User: The target is an ATP-cone domain-containing protein from unclassified Candidatus Hadarchaeia.

Target sequence: MEIRVVKKSGESELFQKEKIVKACIGAGASPEVAQKIADDVAKTVRDQIPTSEIRTAVLERLRAENPALEATYLEHEKAKKKE

Starting nanobody: QVQLVESGGGSVQPGESLRLSCQASGRISSSFQMAWYRQAPGKQRELVARIFVGGRTQYGDSAWGRFTISRDNTRNTVYLQMTSLNVEDTAVYYCNGLDMSGDDFLDIDEYWGRGTQVTVSS

Predicted complex (target, then binder):
Amino acid sequence: MEIRVVKKSGESELFQKEKIVKACIGAGASPEVAQKIADDVAKTVRDQIPTSEIRTAVLERLRAENPALEATYLEHEKAKKKE
Amino acid sequence: QVQLVESGGGSVQPGESLRLSCQASGRISSSFQMAWYRQAPGKQRELVARIFVGGRTQYGDSAWGRFTISRDNTRNTVYLQMTSLNVEDTAVYYCNGLDMSGDDFLDIDEYWGRGTQVTVSS
């Protein structure tokens, strides 16, 4: 059975581990760290998991690796608030 | 959609400089992260330089303090200034953009240019 995630909108989509890799790289992680976090988080997902839960798991791991990575991600997340 | 087009590549001798440009077809807002990657023959693509949303920069080991990334949002352009080039810098250089401004955590869009060749030879 394929795993689907549920976005804040209520819409579901196929879980793609590669999107977690991109988020981590965008936060400034090395490819190796990004892949490791994505692999670890992928082990914890379940069908219909909220994307907010995935976000929490990823951010916790980014912070554990280097607090600057979490801070960088949060900076990008806020960049659109006034557009 | 955003299209990225690199320019400024070419053939140069060791020790010379080049400036690469990456022009975006759509407006790249301050919410886009931009980067330069390169791929030499037989090697994996590697990060050269990245500029984050806030303007902070990150450089790959290959840059060795010789390269500078910058962006001009009014011209919708990202630059890579390369100095003190050597033969190991021979590669195709790719412009990369990440749009992390989607409504949801997993709404991330990535864009790649077609690349521009840089050749350093004596």

Model: All structures and binding changes described here are computational predictions, not observations.

User: Numbering each chain sequentially, what does F105Q do in the nanobody's CDR3?

Model: Predicted binding is weaker. The binder's Phe105 rests against Ile54, Arg55, Val58 and Tyr73 on the target's helices, whereas glutamine only grazes Thr51 and Arg55. This largely greasy patch probably suits an aromatic ring better than a polar amide.

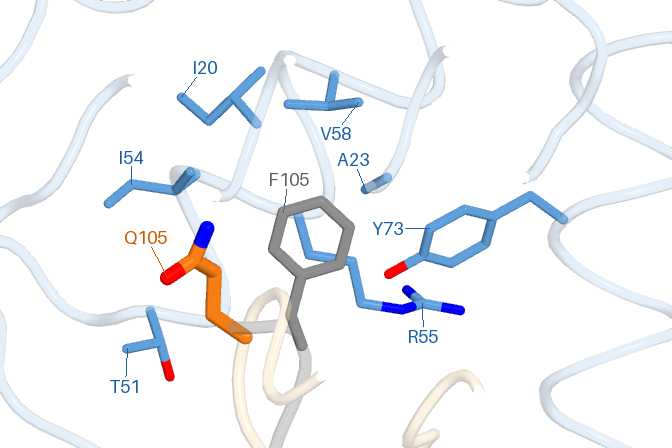
F105Q near target Ile54, Arg55, Val58 and Tyr73, with the old side chain gray, the new one orange and target residues blue. These views use one predicted model apiece and draw its polar contacts as dashes; a bond that most other predictions lack is treated as absent in the text.

User: What about E110K, further along CDR3?

Model: Predicted affinity falls sharply. Glu110 lies against the target's Lys22 and forms a salt bridge with it. Lysine hardly reaches Glu18 or Lys22, and the reversed charge likely turns attraction into repulsion. Hydrogen bonds from the binder's Gln33 and Val53 to target His76 also disappear.

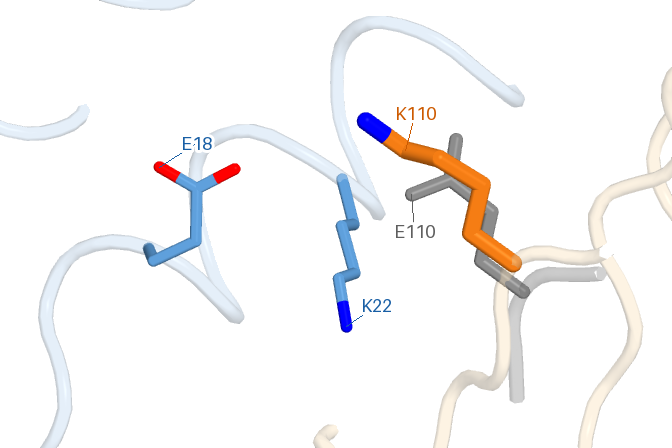
E110K with target Glu18 and Lys22.

User: How does F52Y in CDR2 fare?

Model: The calculation disfavors it. Phe52 sits against the target's Gly28, Thr72 and His76, and tyrosine loses the His76 contact. The binder also gives up hydrogen bonds from Val53 to His76 and from Gln58 to the Gly28 backbone, suggesting that the added hydroxyl unsettles its neighbors.

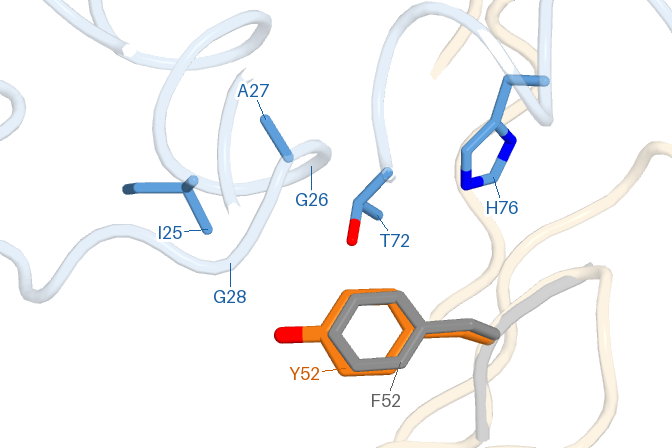
F52Y with target Gly28, Thr72 and His76.

User: And F105N?

Model: The modelled interface deteriorates. Asparagine makes no lasting contact with the target, abandoning the patch that phenylalanine covers. The adjacent Asp103 and Asp104 also lose their hydrogen bonds to target Lys8. As with glutamine, a polar amide seems a poor substitute for the ring.

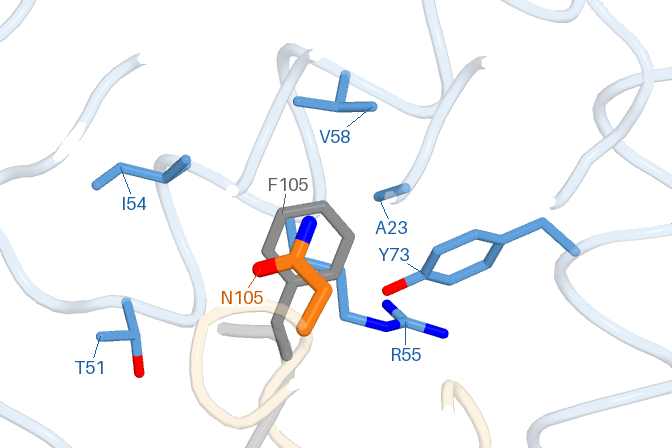
F105N with target Ile54, Arg55, Val58 and Tyr73.

User: What happens with Q33S in CDR1?

Model: Predicted affinity rises, and this variant becomes the current lead. Serine gives up glutamine's hydrogen bond to target His76 but still touches Gly26 and bonds to its backbone. The binder's Ser31 now bonds to His76 through its own backbone, while Phe52 gains contact with target Ala27 and Gln58 with Gly28. The shorter side chain may let these loops settle closer.

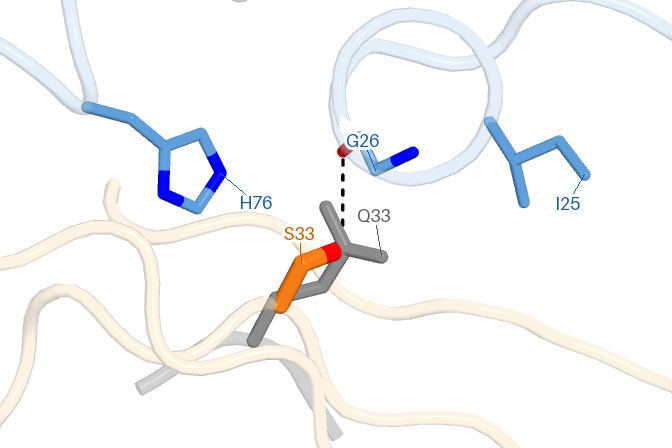
Q33S with target Ile25, Gly26 and His76.

User: What if that serine becomes arginine, S33R?

Model: Predicted binding is weaker than for the current lead. Arginine loses the hydrogen bond to target Gly26 and only skims Ile25, Gly26 and His76. The binder's Arg50 takes over from Gln58 at target Gly28, hinting that the long side chain forces a rearrangement.

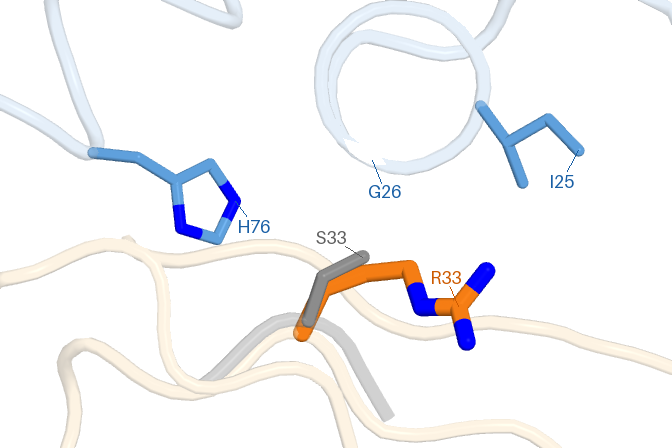
S33R with target Ile25, Gly26 and His76.

User: What does L106F do in CDR3?

Model: The modelled interface improves, so the current lead now carries Q33S and L106F. Leucine contacts only the target's Lys19. Phenylalanine keeps that contact and its backbone hydrogen bond, and also reaches Val5, Glu13, Phe15, Gln16, Thr51 and Ile54. The larger ring appears to fill a partly hydrophobic space between the target's strands and helices.

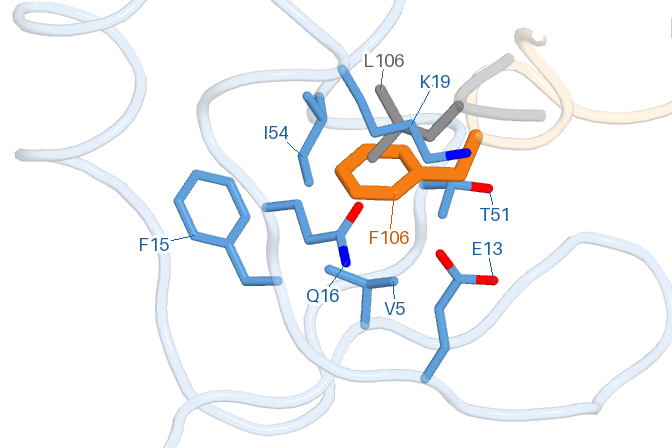
L106F with target Val5, Glu13, Phe15, Lys19, Thr51 and Ile54.

User: How about S31V in CDR1?

Model: This swap is disfavored by the calculation. Ser31's backbone hydrogen bond to target His76 is lost, valine scarcely touches that residue, and the binder's Ser33 lets go of Gly26. Valine has the same backbone groups, so the effect is presumably indirect, with its branched side chain shifting the loop.

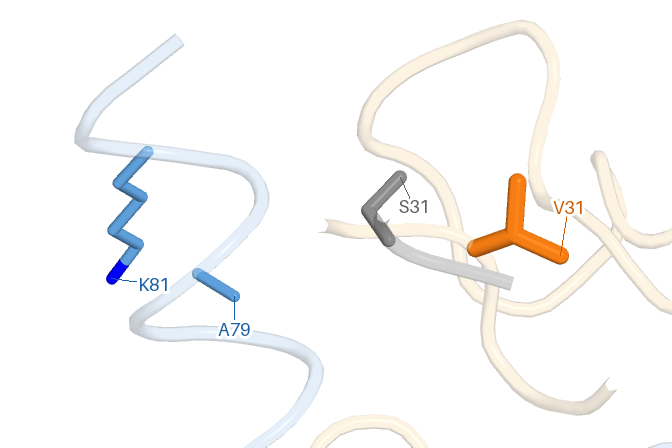
S31V with target Ala79 and Lys81.

User: What does S33R do with Phe106 in place?

Model: Predicted affinity falls here too. Arginine now leans on target His76, but it forfeits serine's hold on Gly26, and the binder's Gln58 again loses its bond to Gly28. Across glutamine, serine and arginine, the smallest side chain seems to fit this spot best.

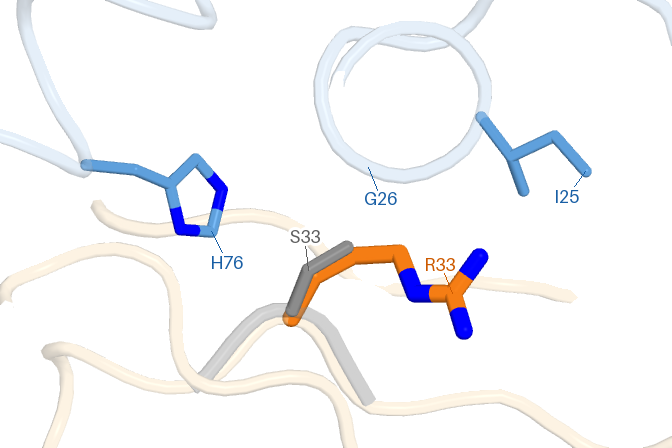
S33R with target Ile25, Gly26 and His76.

User: What about L98D in CDR3?

Model: The modelled interface deteriorates markedly. Leu98 nestles against Lys22 and Ile25 on a target helix, while aspartate makes only glancing contact with Lys22 and Gly26. Despite the nearby lysine, no salt bridge forms. The site probably wants a hydrocarbon to cover Ile25 and the nonpolar stem of Lys22.

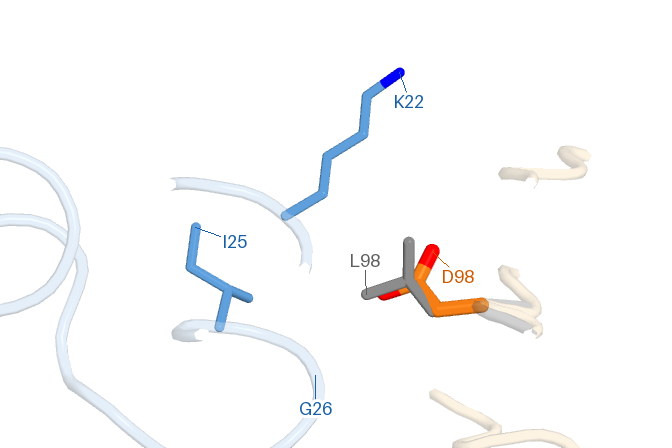
L98D with target Lys22, Ile25 and Gly26.

User: And D103Y, in the same loop?

Model: Predicted binding is about the same, so the current lead stands. Asp103 only brushes the target's Lys8 here, whereas tyrosine lies against it and makes a backbone hydrogen bond to it. Other contacts slip, including binder Phe52 with target His76, which may offset the gain.

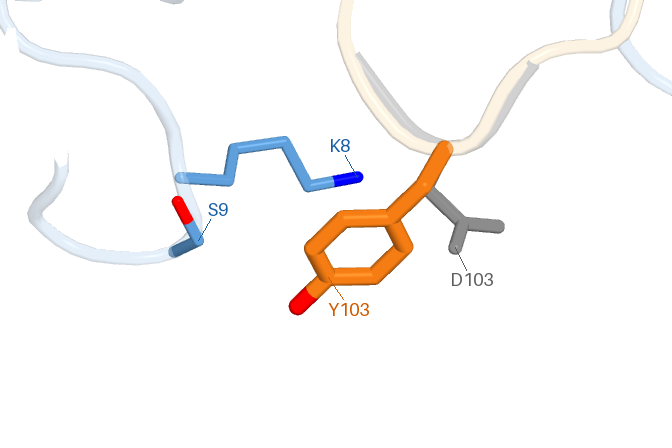
D103Y with target Lys8 and Ser9.

User: What about D104N next door?

Model: Predicted binding is weaker. Asp104 touches the target's Lys7 and Thr51 and hydrogen-bonds to Thr51 and the Lys8 backbone. Asparagine retains only the Lys7 contact. The side chains are similar in size, so the difference likely lies in the carboxylate, a stronger hydrogen-bond acceptor whose charge suits the neighboring lysines.

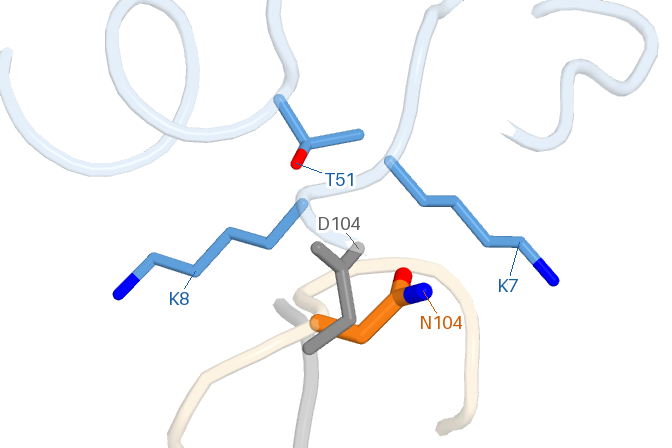
D104N with target Lys7, Lys8 and Thr51.

User: How does S31R fare in CDR1?

Model: Predicted affinity is essentially unchanged, and the swap is not kept. Arginine trades serine's backbone bond to target His76 for contacts with Ala79 and Lys80 and a salt bridge with Glu83. These may compensate in a way that valine cannot, though a salt bridge at the target's probably mobile end may be worth little.

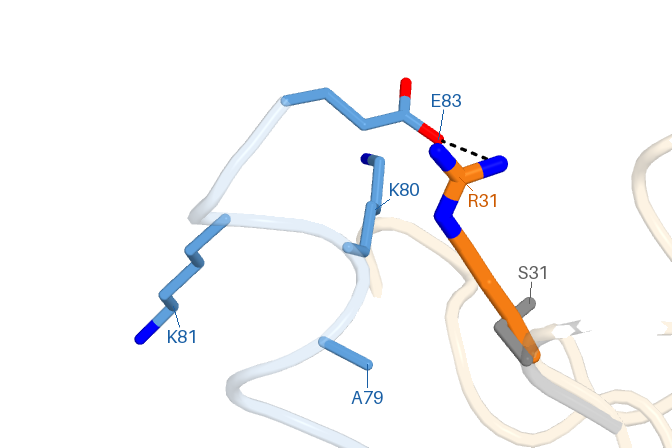
S31R with target Ala79, Lys80 and Glu83.

User: What does I108V do in CDR3?

Model: The calculation shows no clear preference, so isoleucine stays. Both residues make a backbone hydrogen bond to target Lys19, with isoleucine touching Ala23 and valine touching Lys22. Either branched hydrophobic side chain seems adequate against this helix.

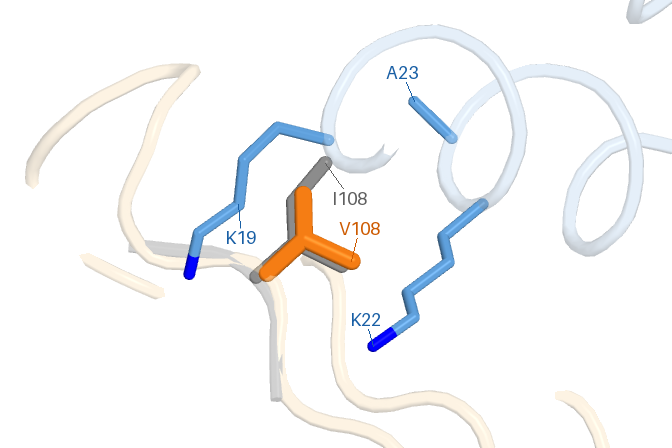
I108V with target Lys19, Lys22 and Ala23.

User: And F106T?

Model: Predicted affinity falls. Threonine keeps the backbone bond to target Lys19 and the Thr51 contact, and adds a hydrogen bond to Glu13, but it no longer reaches Val5, Phe15, Gln16 or Ile54. Together with the leucine comparison, this suggests that filling the space matters more than the added polar bond.

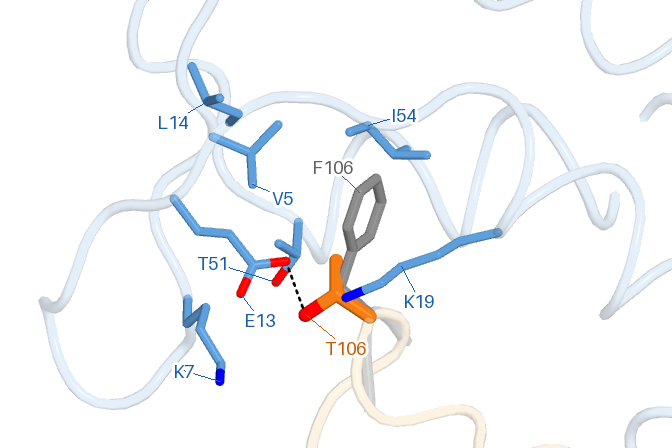
F106T with target Val5, Glu13, Lys19, Thr51 and Ile54.

User: What happens with D99S in CDR3?

Model: The modelled interface holds about level, and the swap is not adopted. Asp99 has no consistent target partner in the current lead. Serine hydrogen-bonds to target Lys80, and the binder's Ser29 and Ser31 bond to Glu83, while Ile108 loses its bond to Lys19. Again, extra contacts near the target's end bring no net predicted gain.

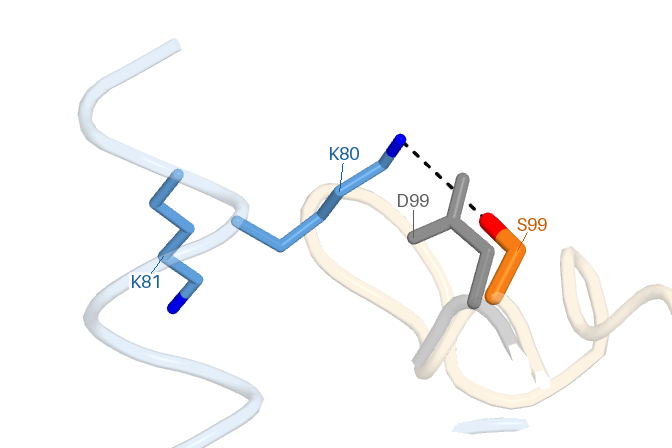
D99S with target Lys80 and Lys81.

User: What does F52Y do now that Ser33 and Phe106 are present?

Model: It is again disfavored by the calculation. Tyrosine gains contact with target Gly26 and a hydrogen bond to the Gly28 backbone, but leaves His76. Meanwhile the binder loses the bonds from Ser31 to His76, Ser33 to Gly26 and Gln58 to Gly28. In both backgrounds, the hydroxyl seems to disrupt more than it contributes.

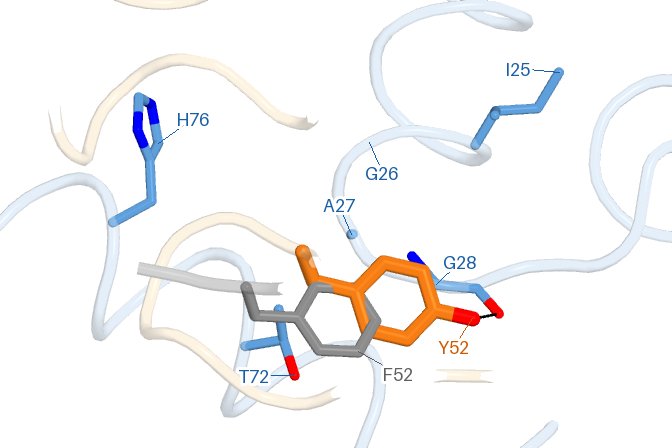
F52Y with target Gly26, Ala27, Gly28, Thr72 and His76.

User: How about Q58M, on the CDR2 side?

Model: Predicted binding hardly changes, so glutamine remains. Methionine still touches target Gly28 but cannot make glutamine's hydrogen bond to its backbone. That bond therefore looks dispensable, and its loss alone is unlikely to explain the tyrosine and arginine results at positions 52 and 33.

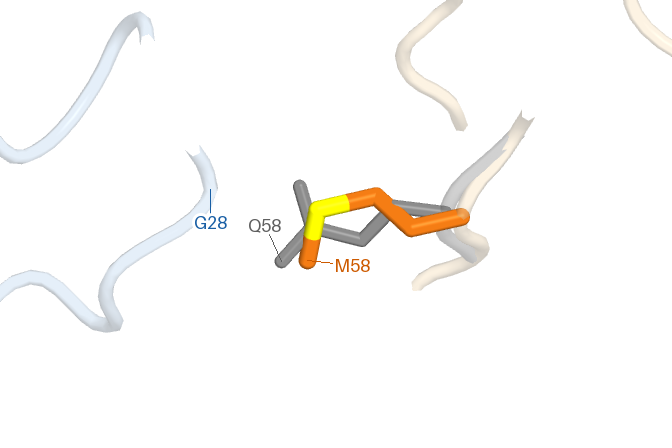
Q58M with target Gly28.

User: What does S101G do in CDR3?

Model: Predicted binding is stronger, making this variant the current lead. Its own contacts don't explain why: serine only grazes target His76 and Glu77, and glycine is similarly loose against those residues, Tyr73 and Lys80. Glycine's flexibility may help its neighbors settle, since the binder's Asp99 gains a salt bridge with Lys80 and Met100 reaches Ala27.

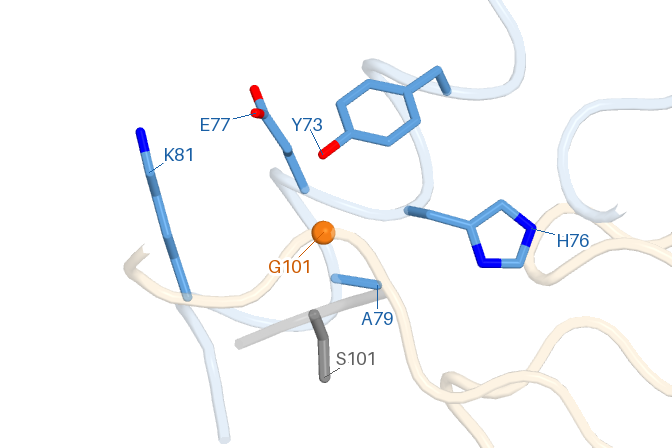
S101G with target Tyr73, His76 and Glu77.

User: Which design comes out best overall?

Model: It is the one carrying Q33S, L106F and S101G. Its predicted binding is much stronger than that of the starting nanobody, and its interface is modelled with confidence.

Final sequence: QVQLVESGGGSVQPGESLRLSCQASGRISSSFSMAWYRQAPGKQRELVARIFVGGRTQYGDSAWGRFTISRDNTRNTVYLQMTSLNVEDTAVYYCNGLDMGGDDFFDIDEYWGRGTQVTVSS

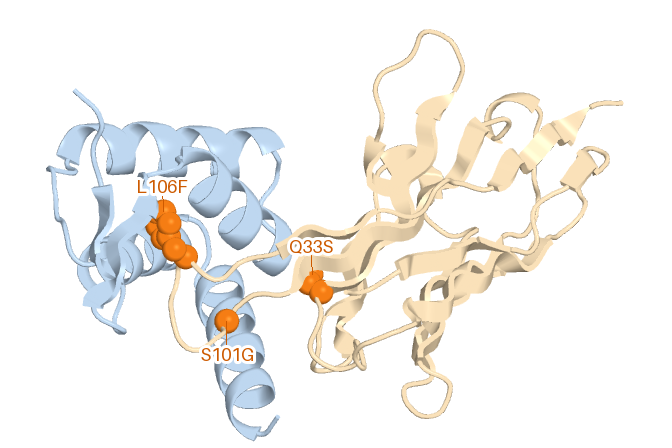
The final complex, with the target pale blue, the binder pale orange and side chains that differ from the start as orange spheres.

User: What does this target want from a binder?

Model: The predictions favor a hydrophobic CDR3 flanked by well-placed acids. The binder's Phe105 covers the target patch around Ile54, Val58 and Tyr73, Phe106 fills the space by Val5, Phe15 and Ile54, and Leu98 covers Ile25. Asp104 bonds to target Thr51 and the Lys8 backbone, while Glu110 pairs with Lys22.

Near the target's Gly26, Gly28 and His76, the predictions favor a small serine at binder position 33 and phenylalanine over tyrosine at 52. Glycine is preferred to serine at 101, possibly for loop shape. Positions 58, 99, 103 and 108 tolerate the swaps tried, and 31 accepts arginine but not valine.

The changes to avoid, according to the calculation, are smaller polar residues at 98, 105 or 106, a long side chain at 33, neutralizing Asp104 and reversing the charge of Glu110. Covering the target's nonpolar surface appears more rewarding than adding polar contacts around the rim.